How can a binder cover a hydrophobic patch while satisfying the charges around it? That is the problem posed by this site on a DUF4258 domain-containing protein from Geodermatophilaceae, where strands carrying valine, methionine and acidic residues adjoin a loop rich in arginine and lysine. Burying nonpolar surface generally helps association, but taking a charge out of water is costly unless it finds a partner.

Target sequence: MRIEILATARKHGVADDDILHALRNAVVDYPHQGDHELTMAVGPARNGVTMVEVGYLTSEDGLLVVIHAMRARRKYREGG

The starting binder is a nanobody: QWQLVESGGGLVQAGGSLRLSCTASGFTGRILAMGWYRQTAGNEREWVAFIRRSGITKYADSVKGRFTISRDNAKNTVYLQMNSLKPEDTAVYYCATLELDGGELYLYWGQGTPVTVSS

In silico complex, binder last:
Amino acid sequence: MRIEILATARKHGVADDDILHALRNAVVDYPHQGDHELTMAVGPARNGVTMVEVGYLTSEDGLLVVIHAMRARRKYREGG
Amino acid sequence: QWQLVESGGGLVQAGGSLRLSCTASGFTGRILAMGWYRQTAGNEREWVAFIRRSGITKYADSVKGRFTISRDNAKNTVYLQMNSLKPEDTAVYYCATLELDGGELYLYWGQGTPVTVSS
């Protein structure tokens, strides 16, 4: 898997190695609703705790170009 | 309101097996994957295994070959078959769901089911 990480992907403070770990261990992927060429993937960071969402484009030669990475939001069950 | 209901935890001797189950209900968004986290004493929760609606699975390295995740899409239920259990597997096991709602991704956890593996 050939991967290039662009500066825009680093804006939310996810380290390159966590982006790569999440892509290699992705537990789900789906197309972005607003940009059909953009694929979103979700996988664990290296600590195994944080899920990271990663957005990438696939070039014609199969290179993944990462343009977005952000930690997934977490929700807990409310009392009830 | 959404619910994740876990069951199947308990006490088992090392080398034994347990089967956990979790049923999801009340989610308004699209459930992309369901799975399990676990929390050992003194540590943060860590992922264990996930399964997509398609049946594609992913496992943490520490459980590969011993644990098997499966799903029943008709019941919105996932199962974790835990074999060859070790004392290190002692943890509270949390059902987890990755949900896409309004273009935003959310991670949910259930209340947890404790598993104790004794030597």
């Amino acid at each position: 898997m050939r991967i290039e990480i662009l500066a825009t992907a680093r804006k939310h403070g996810v380290a390159d190695d966590d982006i790569l770990h999440a892509l290699r261990n992705a537990v789900v992927d789906y197309p972005h609703q607003g940009d059909h060429e953009l694929t979103m993937a979700v996988g664990p960071a290296r600590n195994g705790v944080t899920m990271v969402e990663v957005g990438y484009l696939t070039s014609e030669d199969g290179l993944l170009v990462v343009i977005h990475a952000m930690r997934a939001r977490r929700k807990y069950r409310e009392g009830g | 309101q959404w619910q994740l209901v876990e069951s199947g935890g308990g006490l088992v001797q090392a080398g034994g097996s347990l089967r956990l189950s979790c049923t999801a209900s009340g989610f308004t968004g699209r459930i992309l994957a369901m799975g399990w986290y676990r929390q050992t004493a003194g540590n943060e929760r860590e992922w264990v295994a996930f399964i997509r609606r398609s049946g594609i699975t992913k496992y943490a390295d520490s459980v590969k070959g011993r644990f098997t995740i499966s799903r029943d899409n008709a019941k919105n239920t996932v199962y974790l078959q835990m074999n060859s259990l070790k004392p290190e597997d002692t943890a509270v096991y949390y059902c987890a769901t990755l949900e896409l709602d309004g273009g935003e991704l959310y991670l949910y956890w259930g209340q947890g089911t404790p598993v104790t593996v004794s030597s």

Residues are numbered sequentially along each chain, without an antibody numbering scheme. None of these nanobodies has been made or assayed, so every structure and outcome is computed. Each variant is built on the working design, the best so far, and compared with it.

## Variant 1: Phenylalanine at 58

What does K58F, an aromatic ring in place of a CDR2 lysine, do?

Prediction: Binding is much weaker. The binder's Lys58 rests against target Val27, and a ring might seem a natural partner for valine. Yet the variant cannot be placed reliably on the target, so no new contacts are available to explain the loss.

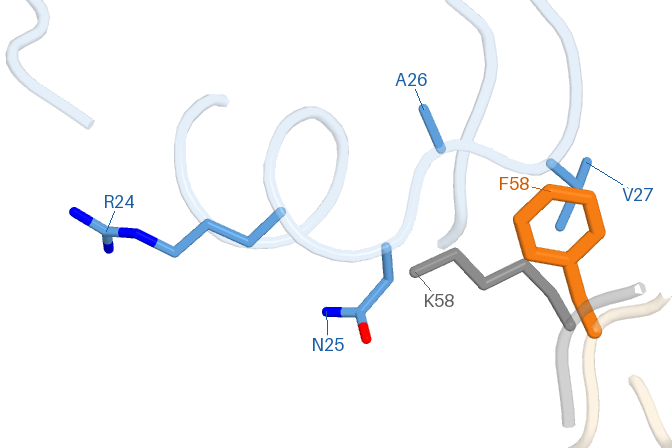
K58F near target Asn25, Ala26 and Val27, with the old side chain in gray, the new one in orange and the target's residues in blue. Dashes in these pictures mark polar contacts in a single prediction; the text counts only contacts that most of the models share.

## Variant 2: Tryptophan at 58

How does the larger ring of K58W fare?

Prediction: The mutation is computed to be strongly unfavorable. Again no dependable complex emerges. The space beside target Val27 may suit a flexible or polar side chain better than a rigid ring.

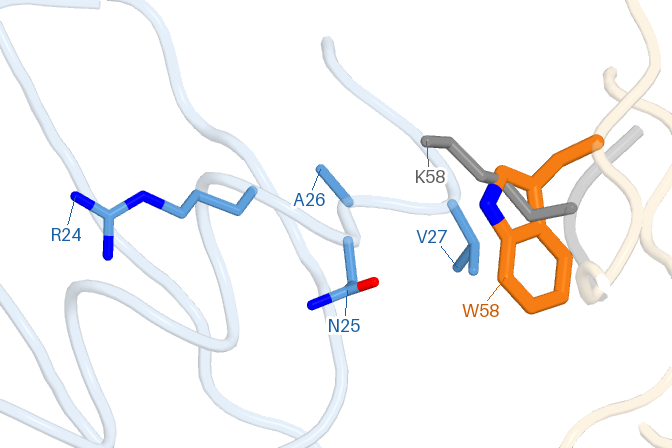
K58W beside target Arg24 through Val27.

## Variant 3: Lysine at 105

What happens when L105K adds a charge to CDR3?

Prediction: The effect is large and negative. The binder's Leu105 lies against target Val42, whereas the variant has no well-defined binding mode. A plausible cause is the cost of bringing an ammonium group into nonpolar surroundings.

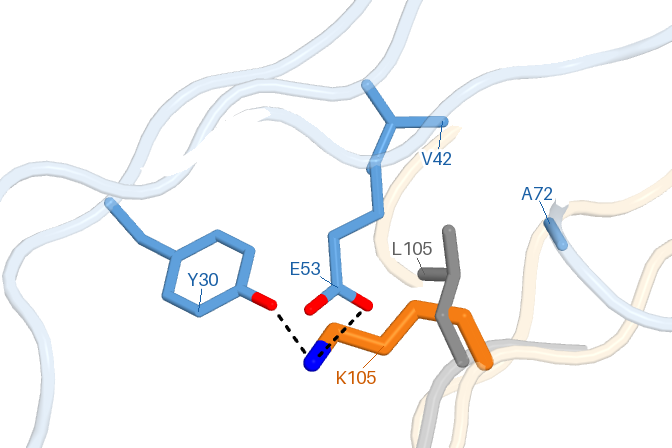
L105K among target Tyr30, Val42, Glu53 and Ala72.

## Variant 4: Threonine at 33

Does the modest enlargement A33T in CDR1 matter?

Prediction: The variant is far inferior by the score. The binder's Ala33 only grazes target Val27 and Val28, and with threonine the complex becomes uncertain. Light contact need not mean spare room, and a branched side chain may crowd its neighbors.

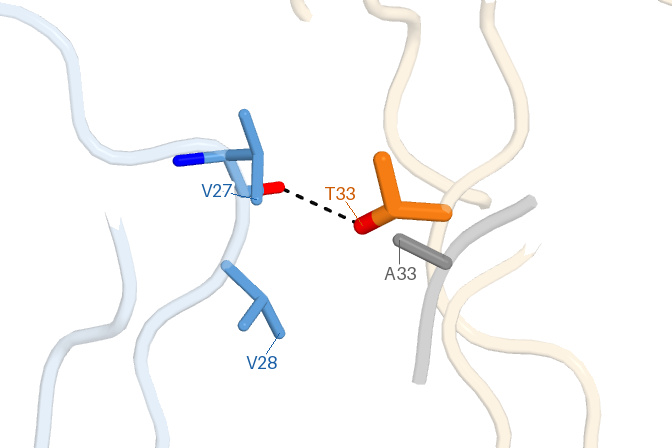
A33T next to target Val27 and Val28.

## Variant 5: Tyrosine at 52

What follows from R52Y in CDR2?

Prediction: Binding is expected to be far weaker. The binder's Arg52 hydrogen-bonds to the backbone of target Val27, leans on Val27 and Val28, and forms a salt bridge with Asp29. Tyrosine yields no trustworthy arrangement, perhaps because a stiff ring cannot follow arginine's path to that backbone.

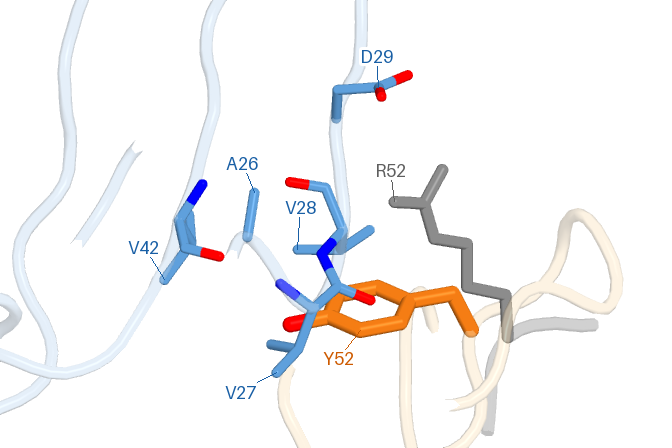
R52Y, overlaid on the earlier design's pose, with target Val27, Val28 and Asp29.

## Variant 6: Positions 58 and 107

What do two short polar residues, K58N+L107D, bring?

Prediction: The net effect is about neutral, and the pair is not kept. The binder's Asn58 retains the contact with target Val27 and adds a hydrogen bond to the Ala26 backbone. Its Asp107 trades leucine's packing against target Arg74 for a salt bridge, keeps the backbone hydrogen bond with Lys75 and adds another with Arg73. The new polar bonds may only repay the cost of shedding water, or the two mutations may offset each other.

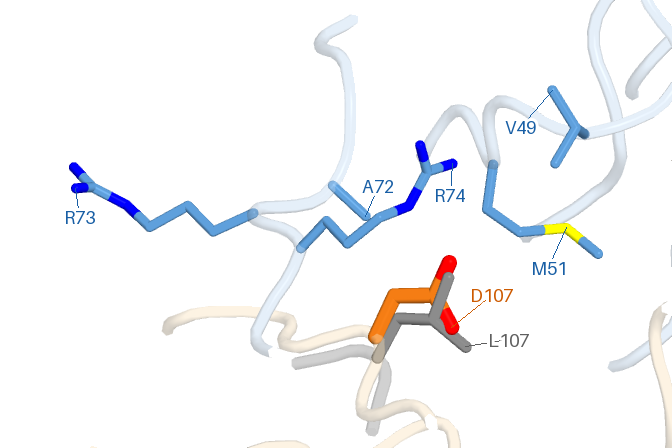
L107D near target Met51, Arg73 and Arg74.

## Variant 7: Positions 32 and 106

How does the interface respond to more aromatic surface, through L32Y+Y106W?

Prediction: The pair is computed to be highly unfavorable. In the working design, Leu32 meets target Tyr30, and Tyr106 lies along target Arg73 and Lys75. The variant has no reliable fit, and either enlargement could be responsible.

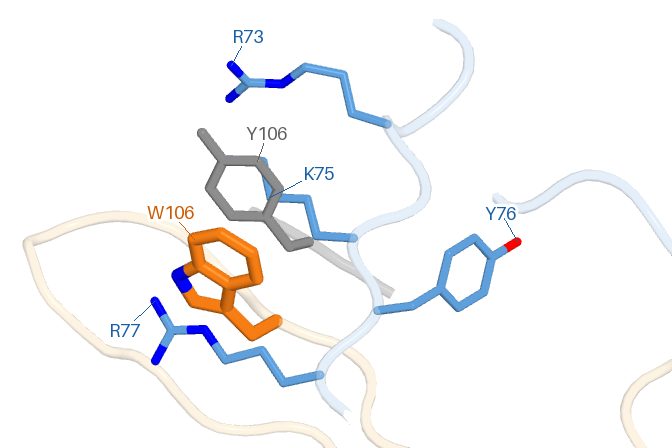
Y106W with target Arg73, Lys75, Tyr76 and Arg77.

## Variant 8: Positions 33 and 98

What if one side chain grows while another shrinks, as in A33W+L98V?

Prediction: Modelled binding is much weaker. The binder's Ala33 and Leu98 both sit by target Val28, and the variant's placement is unresolved. Crowding at 33 would agree with A33T, although shortening residue 98 could also remove useful packing.

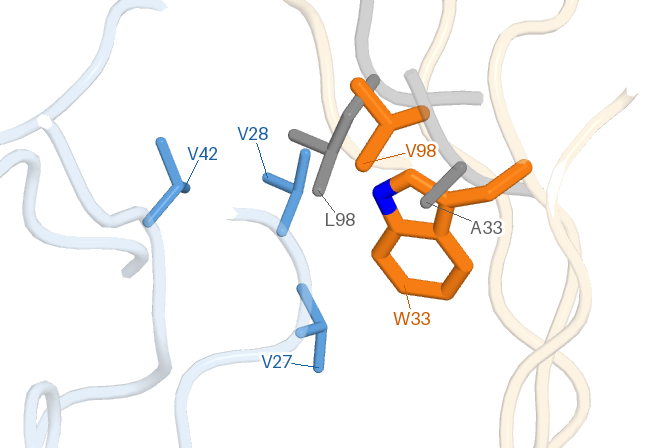
A33W+L98V beside target Val27, Val28 and Val42.

## Variant 9: Phenylalanine at 32

What does L32F do on its own in CDR1?

Prediction: Its effect is strongly negative. The binder's Leu32 touches target Tyr30, but phenylalanine gives no credible complex in which the rings might stack. Since both side chains are hydrophobic, size or shape is the likelier cause.

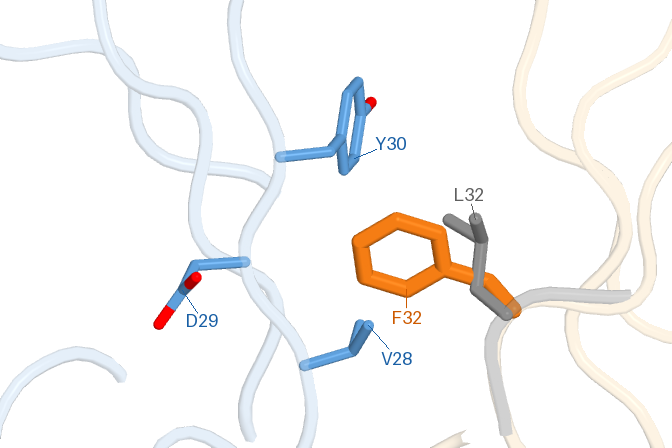
L32F, superimposed on the earlier design's pose, with target Val28, Asp29 and Tyr30.

## Variant 10: Glutamine at 52

What comes of removing a CDR2 charge with R52Q?

Prediction: Binding is computed to be stronger, and R52Q enters the working design. Gln52 keeps the hydrogen bond to the backbone of target Val27 and the packing against Val27 and Val28, while giving up the salt bridge with Asp29. Elsewhere, binder Tyr37 gains contact with target Val49 and binder Leu105 with target Ala72, while binder Leu107 stops packing against target Arg74.

The salt bridge thus appears dispensable. Glutamine may supply the backbone bond with less bulk and no charge to bury, while retaining flexibility that tyrosine lacks.

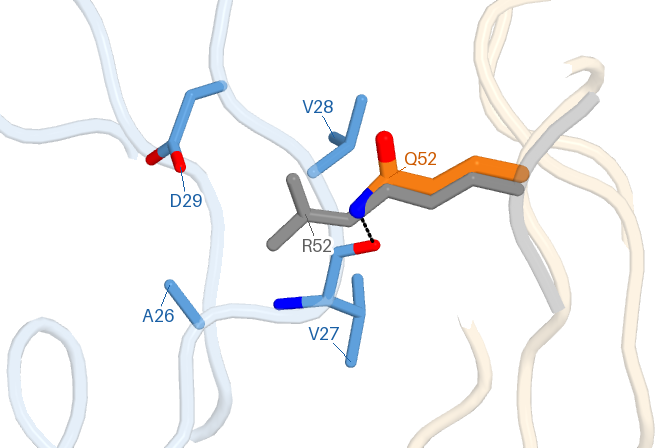
R52Q alongside target Ala26 through Asp29.

## Variant 11: Positions 52 and 108

What results when glutamine and tyrosine trade places in Q52Y+Y108Q?

Prediction: The variant is markedly inferior by the score. It replaces Gln52, bonded to the backbone of target Val27, and Tyr108, resting on target Lys75, and no convincing complex results. Tyrosine at 52 is a suspect after variant 5, but this pair cannot reveal what Y108Q does alone.

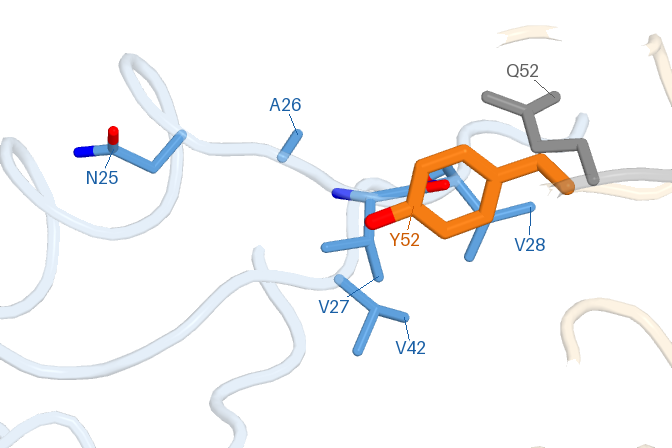
Q52Y, laid over the earlier design's pose, near target Ala26, Val27 and Val28.

## Variant 12: Isoleucine at 105

Does moving a methyl branch, L105I, make a difference?

Prediction: Binding is essentially unchanged in the model, so leucine stays. The binder's Leu105 touches target Val42, Glu53 and Ala72. Isoleucine keeps Val42 and Ala72, exchanges Glu53 for Tyr30, and makes a backbone hydrogen bond with target Arg73. The two isomers seem to fill the space comparably.

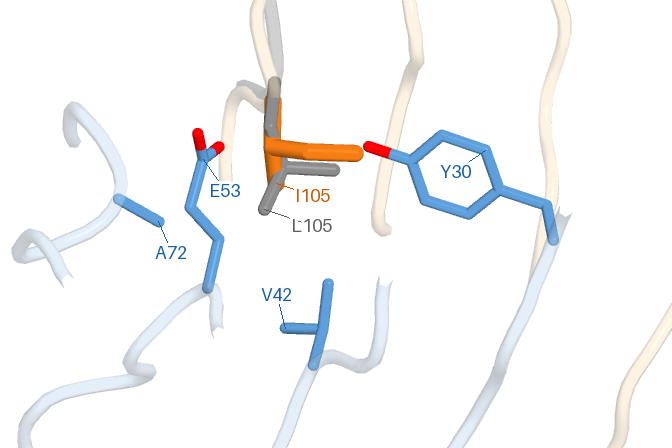
L105I amid target Tyr30, Val42, Glu53 and Ala72.

## Variant 13: Phenylalanine at 105

And what of L105F at the same position?

Prediction: This mutation is computed to be very unfavorable. Phe105 still reaches target Val42 and Ala72 but loses Glu53. Isoleucine loses that contact without penalty, so the contacts alone do not explain the drop. The flat, larger ring may fit less comfortably than an aliphatic chain.

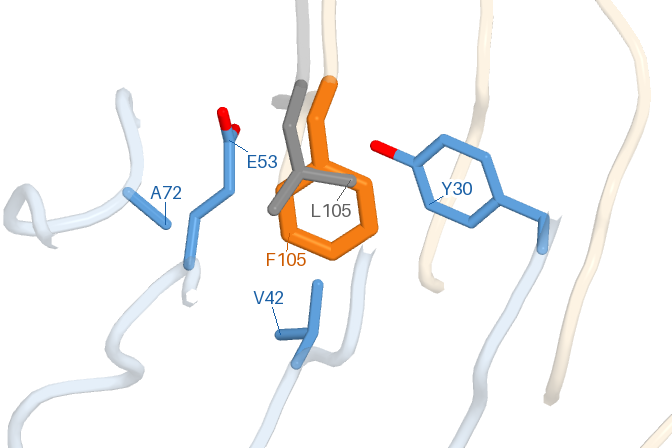
L105F with target Tyr30, Val42, Glu53 and Ala72.

## Variant 14: Positions 58 and 98

How do a ring and a charge, K58Y+L98R, behave together?

Prediction: The effect is sharply negative. The binder's Lys58 contacts target Val27 and its Leu98 now contacts target Val42, but the variant finds no settled position. A ring at 58 recalls the earlier losses there, and arginine beside valine could carry a penalty of its own.

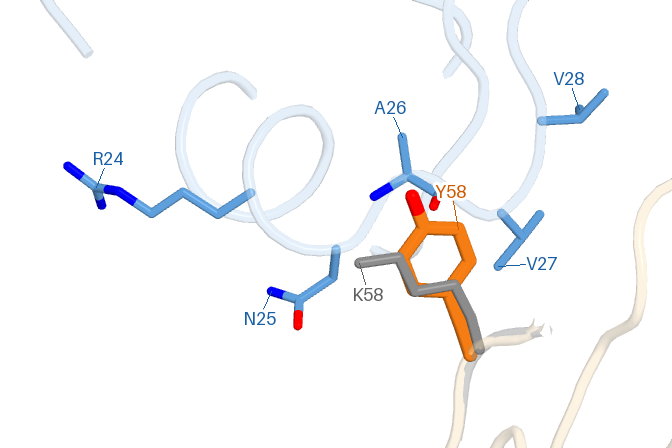
K58Y, overlaid on the earlier design's pose, beside target Arg24 through Val28.

## Variant 15: Glutamine at 108

What does Y108Q do alone in CDR3?

Prediction: The variant is superior by the score and becomes the working design. Like tyrosine, Gln108 lies against target Lys75, and it also hydrogen-bonds to that residue's backbone. Lys75 gains a hydrogen bond from binder Thr28 and a salt bridge with binder Glu99, though it loses its backbone bond with binder Leu107. The binder's Gln1 also bonds to the backbone of target Glu78.

The slimmer side chain may let polar partners gather around the lysine. The result also points to Tyr52 as the liability in variant 11.

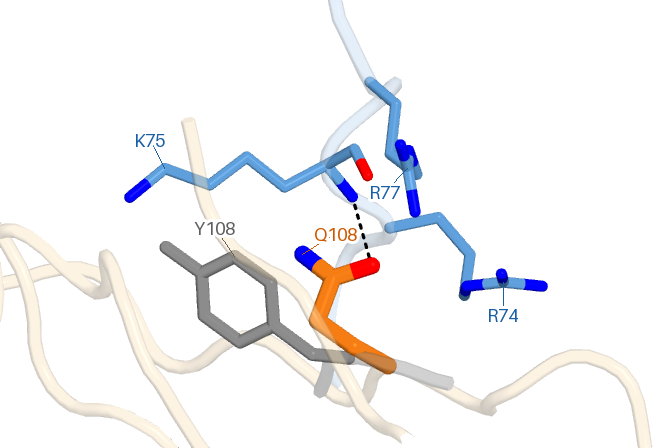
Y108Q near target Arg74, Lys75 and Arg77.

## Variant 16: Positions 106 and 107

How does the target's basic loop receive two acids, Y106D+L107D?

Prediction: Computed binding is far weaker. The binder's Tyr106 spreads across target Arg73, Arg74 and Lys75, while its Leu107 touches target Met51 and uses its backbone to hydrogen-bond with Arg73 and Arg74. With both aspartates, the complex cannot be modelled with confidence. Complementary charge apparently fails to make up for the lost packing.

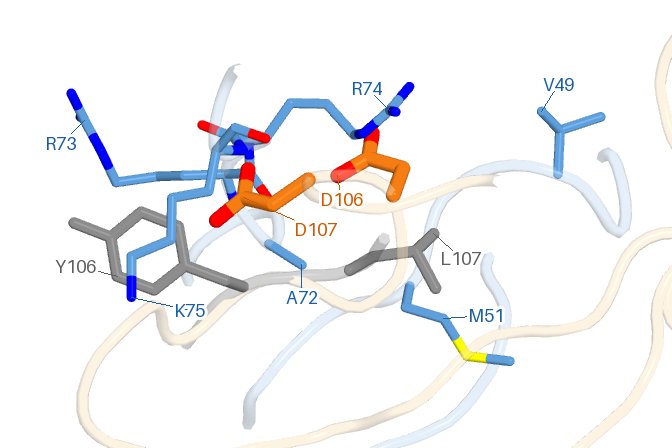
Y106D+L107D, placed on the earlier design's pose, with target Met51, Arg73, Arg74 and Lys75.

## Variant 17: Positions 28 and 100

What about two basic residues, T28R+L100K, in CDR1 and CDR3?

Prediction: The pair is computed to be favorable, and both mutations are carried forward. Lys100 exchanges leucine's contact with target Tyr30 for a salt bridge with target Glu53. Arg28 loses threonine's hydrogen bond to target Lys75 and only brushes it, and binder Leu107 loses contact with target Met51. The new salt bridge is an appealing explanation, but neither mutation is examined alone, so the gain belongs to the pair.

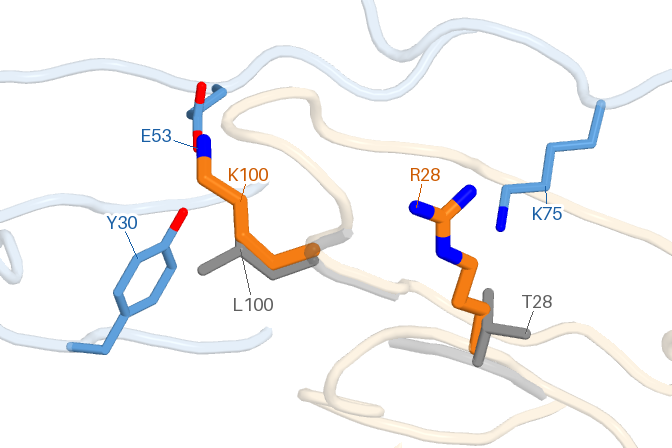
T28R+L100K with target Tyr30, Glu53 and Lys75.

## Variant 18: Aspartate at 107

What does L107D do as a single mutation?

Prediction: The variant is about level by the score, and leucine is retained. Asp107 preserves the backbone hydrogen bond with target Arg73, loses the one to Arg74, and forms no salt bridge this time. In the binder's framework, Arg45 and Trp109 gain contact with target Val49, while Glu44 loses it and Tyr37 loses its hydrogen bond there. Binder Trp47 also parts from target Met51.

These changes may balance out. The tolerance at 107 suggests that variant 16 suffers from losing Tyr106, or from having adjacent acids.

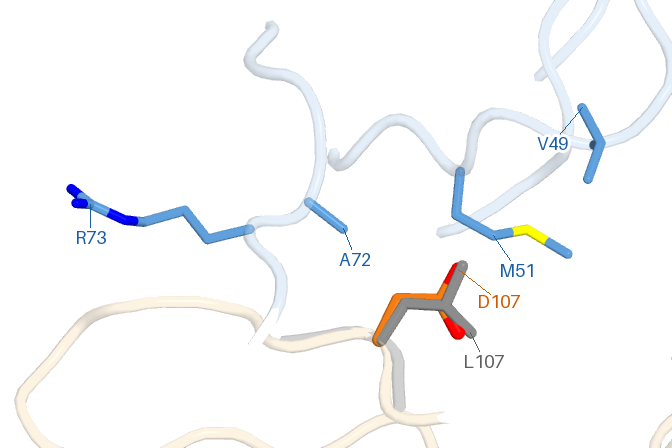
L107D near target Val49, Met51, Ala72 and Arg73.

## The resulting design

The best design overall carries T28R+R52Q+L100K+Y108Q. Its predicted binding is much stronger than that of the starting nanobody, and its interface is modelled with confidence.

Final sequence: QWQLVESGGGLVQAGGSLRLSCTASGFRGRILAMGWYRQTAGNEREWVAFIQRSGITKYADSVKGRFTISRDNAKNTVYLQMNSLKPEDTAVYYCATLEKDGGELYLQWGQGTPVTVSS

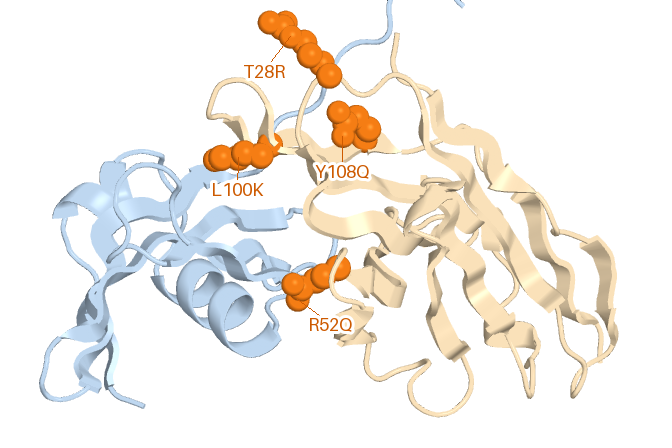
The whole final complex, with the target in pale blue, the binder in pale orange and the side chains that differ from the start as orange spheres.

## What does this target want?

On the hydrophobic patch, the predictions favor compact aliphatic side chains from the binder: Leu32 against target Val28 and Tyr30, Leu98 against Val42 and Met51, leucine or isoleucine at 105 against Val42 and Ala72, and a small alanine at 33. The binder's Tyr37, Trp47 and Phe50 together cover target Val27, Val49 and Met51, although no variant probes them.

Around the patch, they favor flexible polar residues. Glutamine at binder position 52 reaches the backbone of target Val27, and glutamine at 108 lies against target Lys75. Binder Lys100, favored together with Arg28, pairs with target Glu53. The target's basic loop is met by the binder's Glu99, Asp101 and Glu104, by the ring of Tyr106, and by backbone hydrogen bonds from residues 105 and 107, the latter accepting leucine or aspartate.

The predictions argue against aromatic rings at binder positions 32, 52, 58 and 105, added bulk at 33, lysine at 105, and aspartates at 106 and 107 together. They favor keeping the shape of the nonpolar contacts and adjusting the polar ones around them.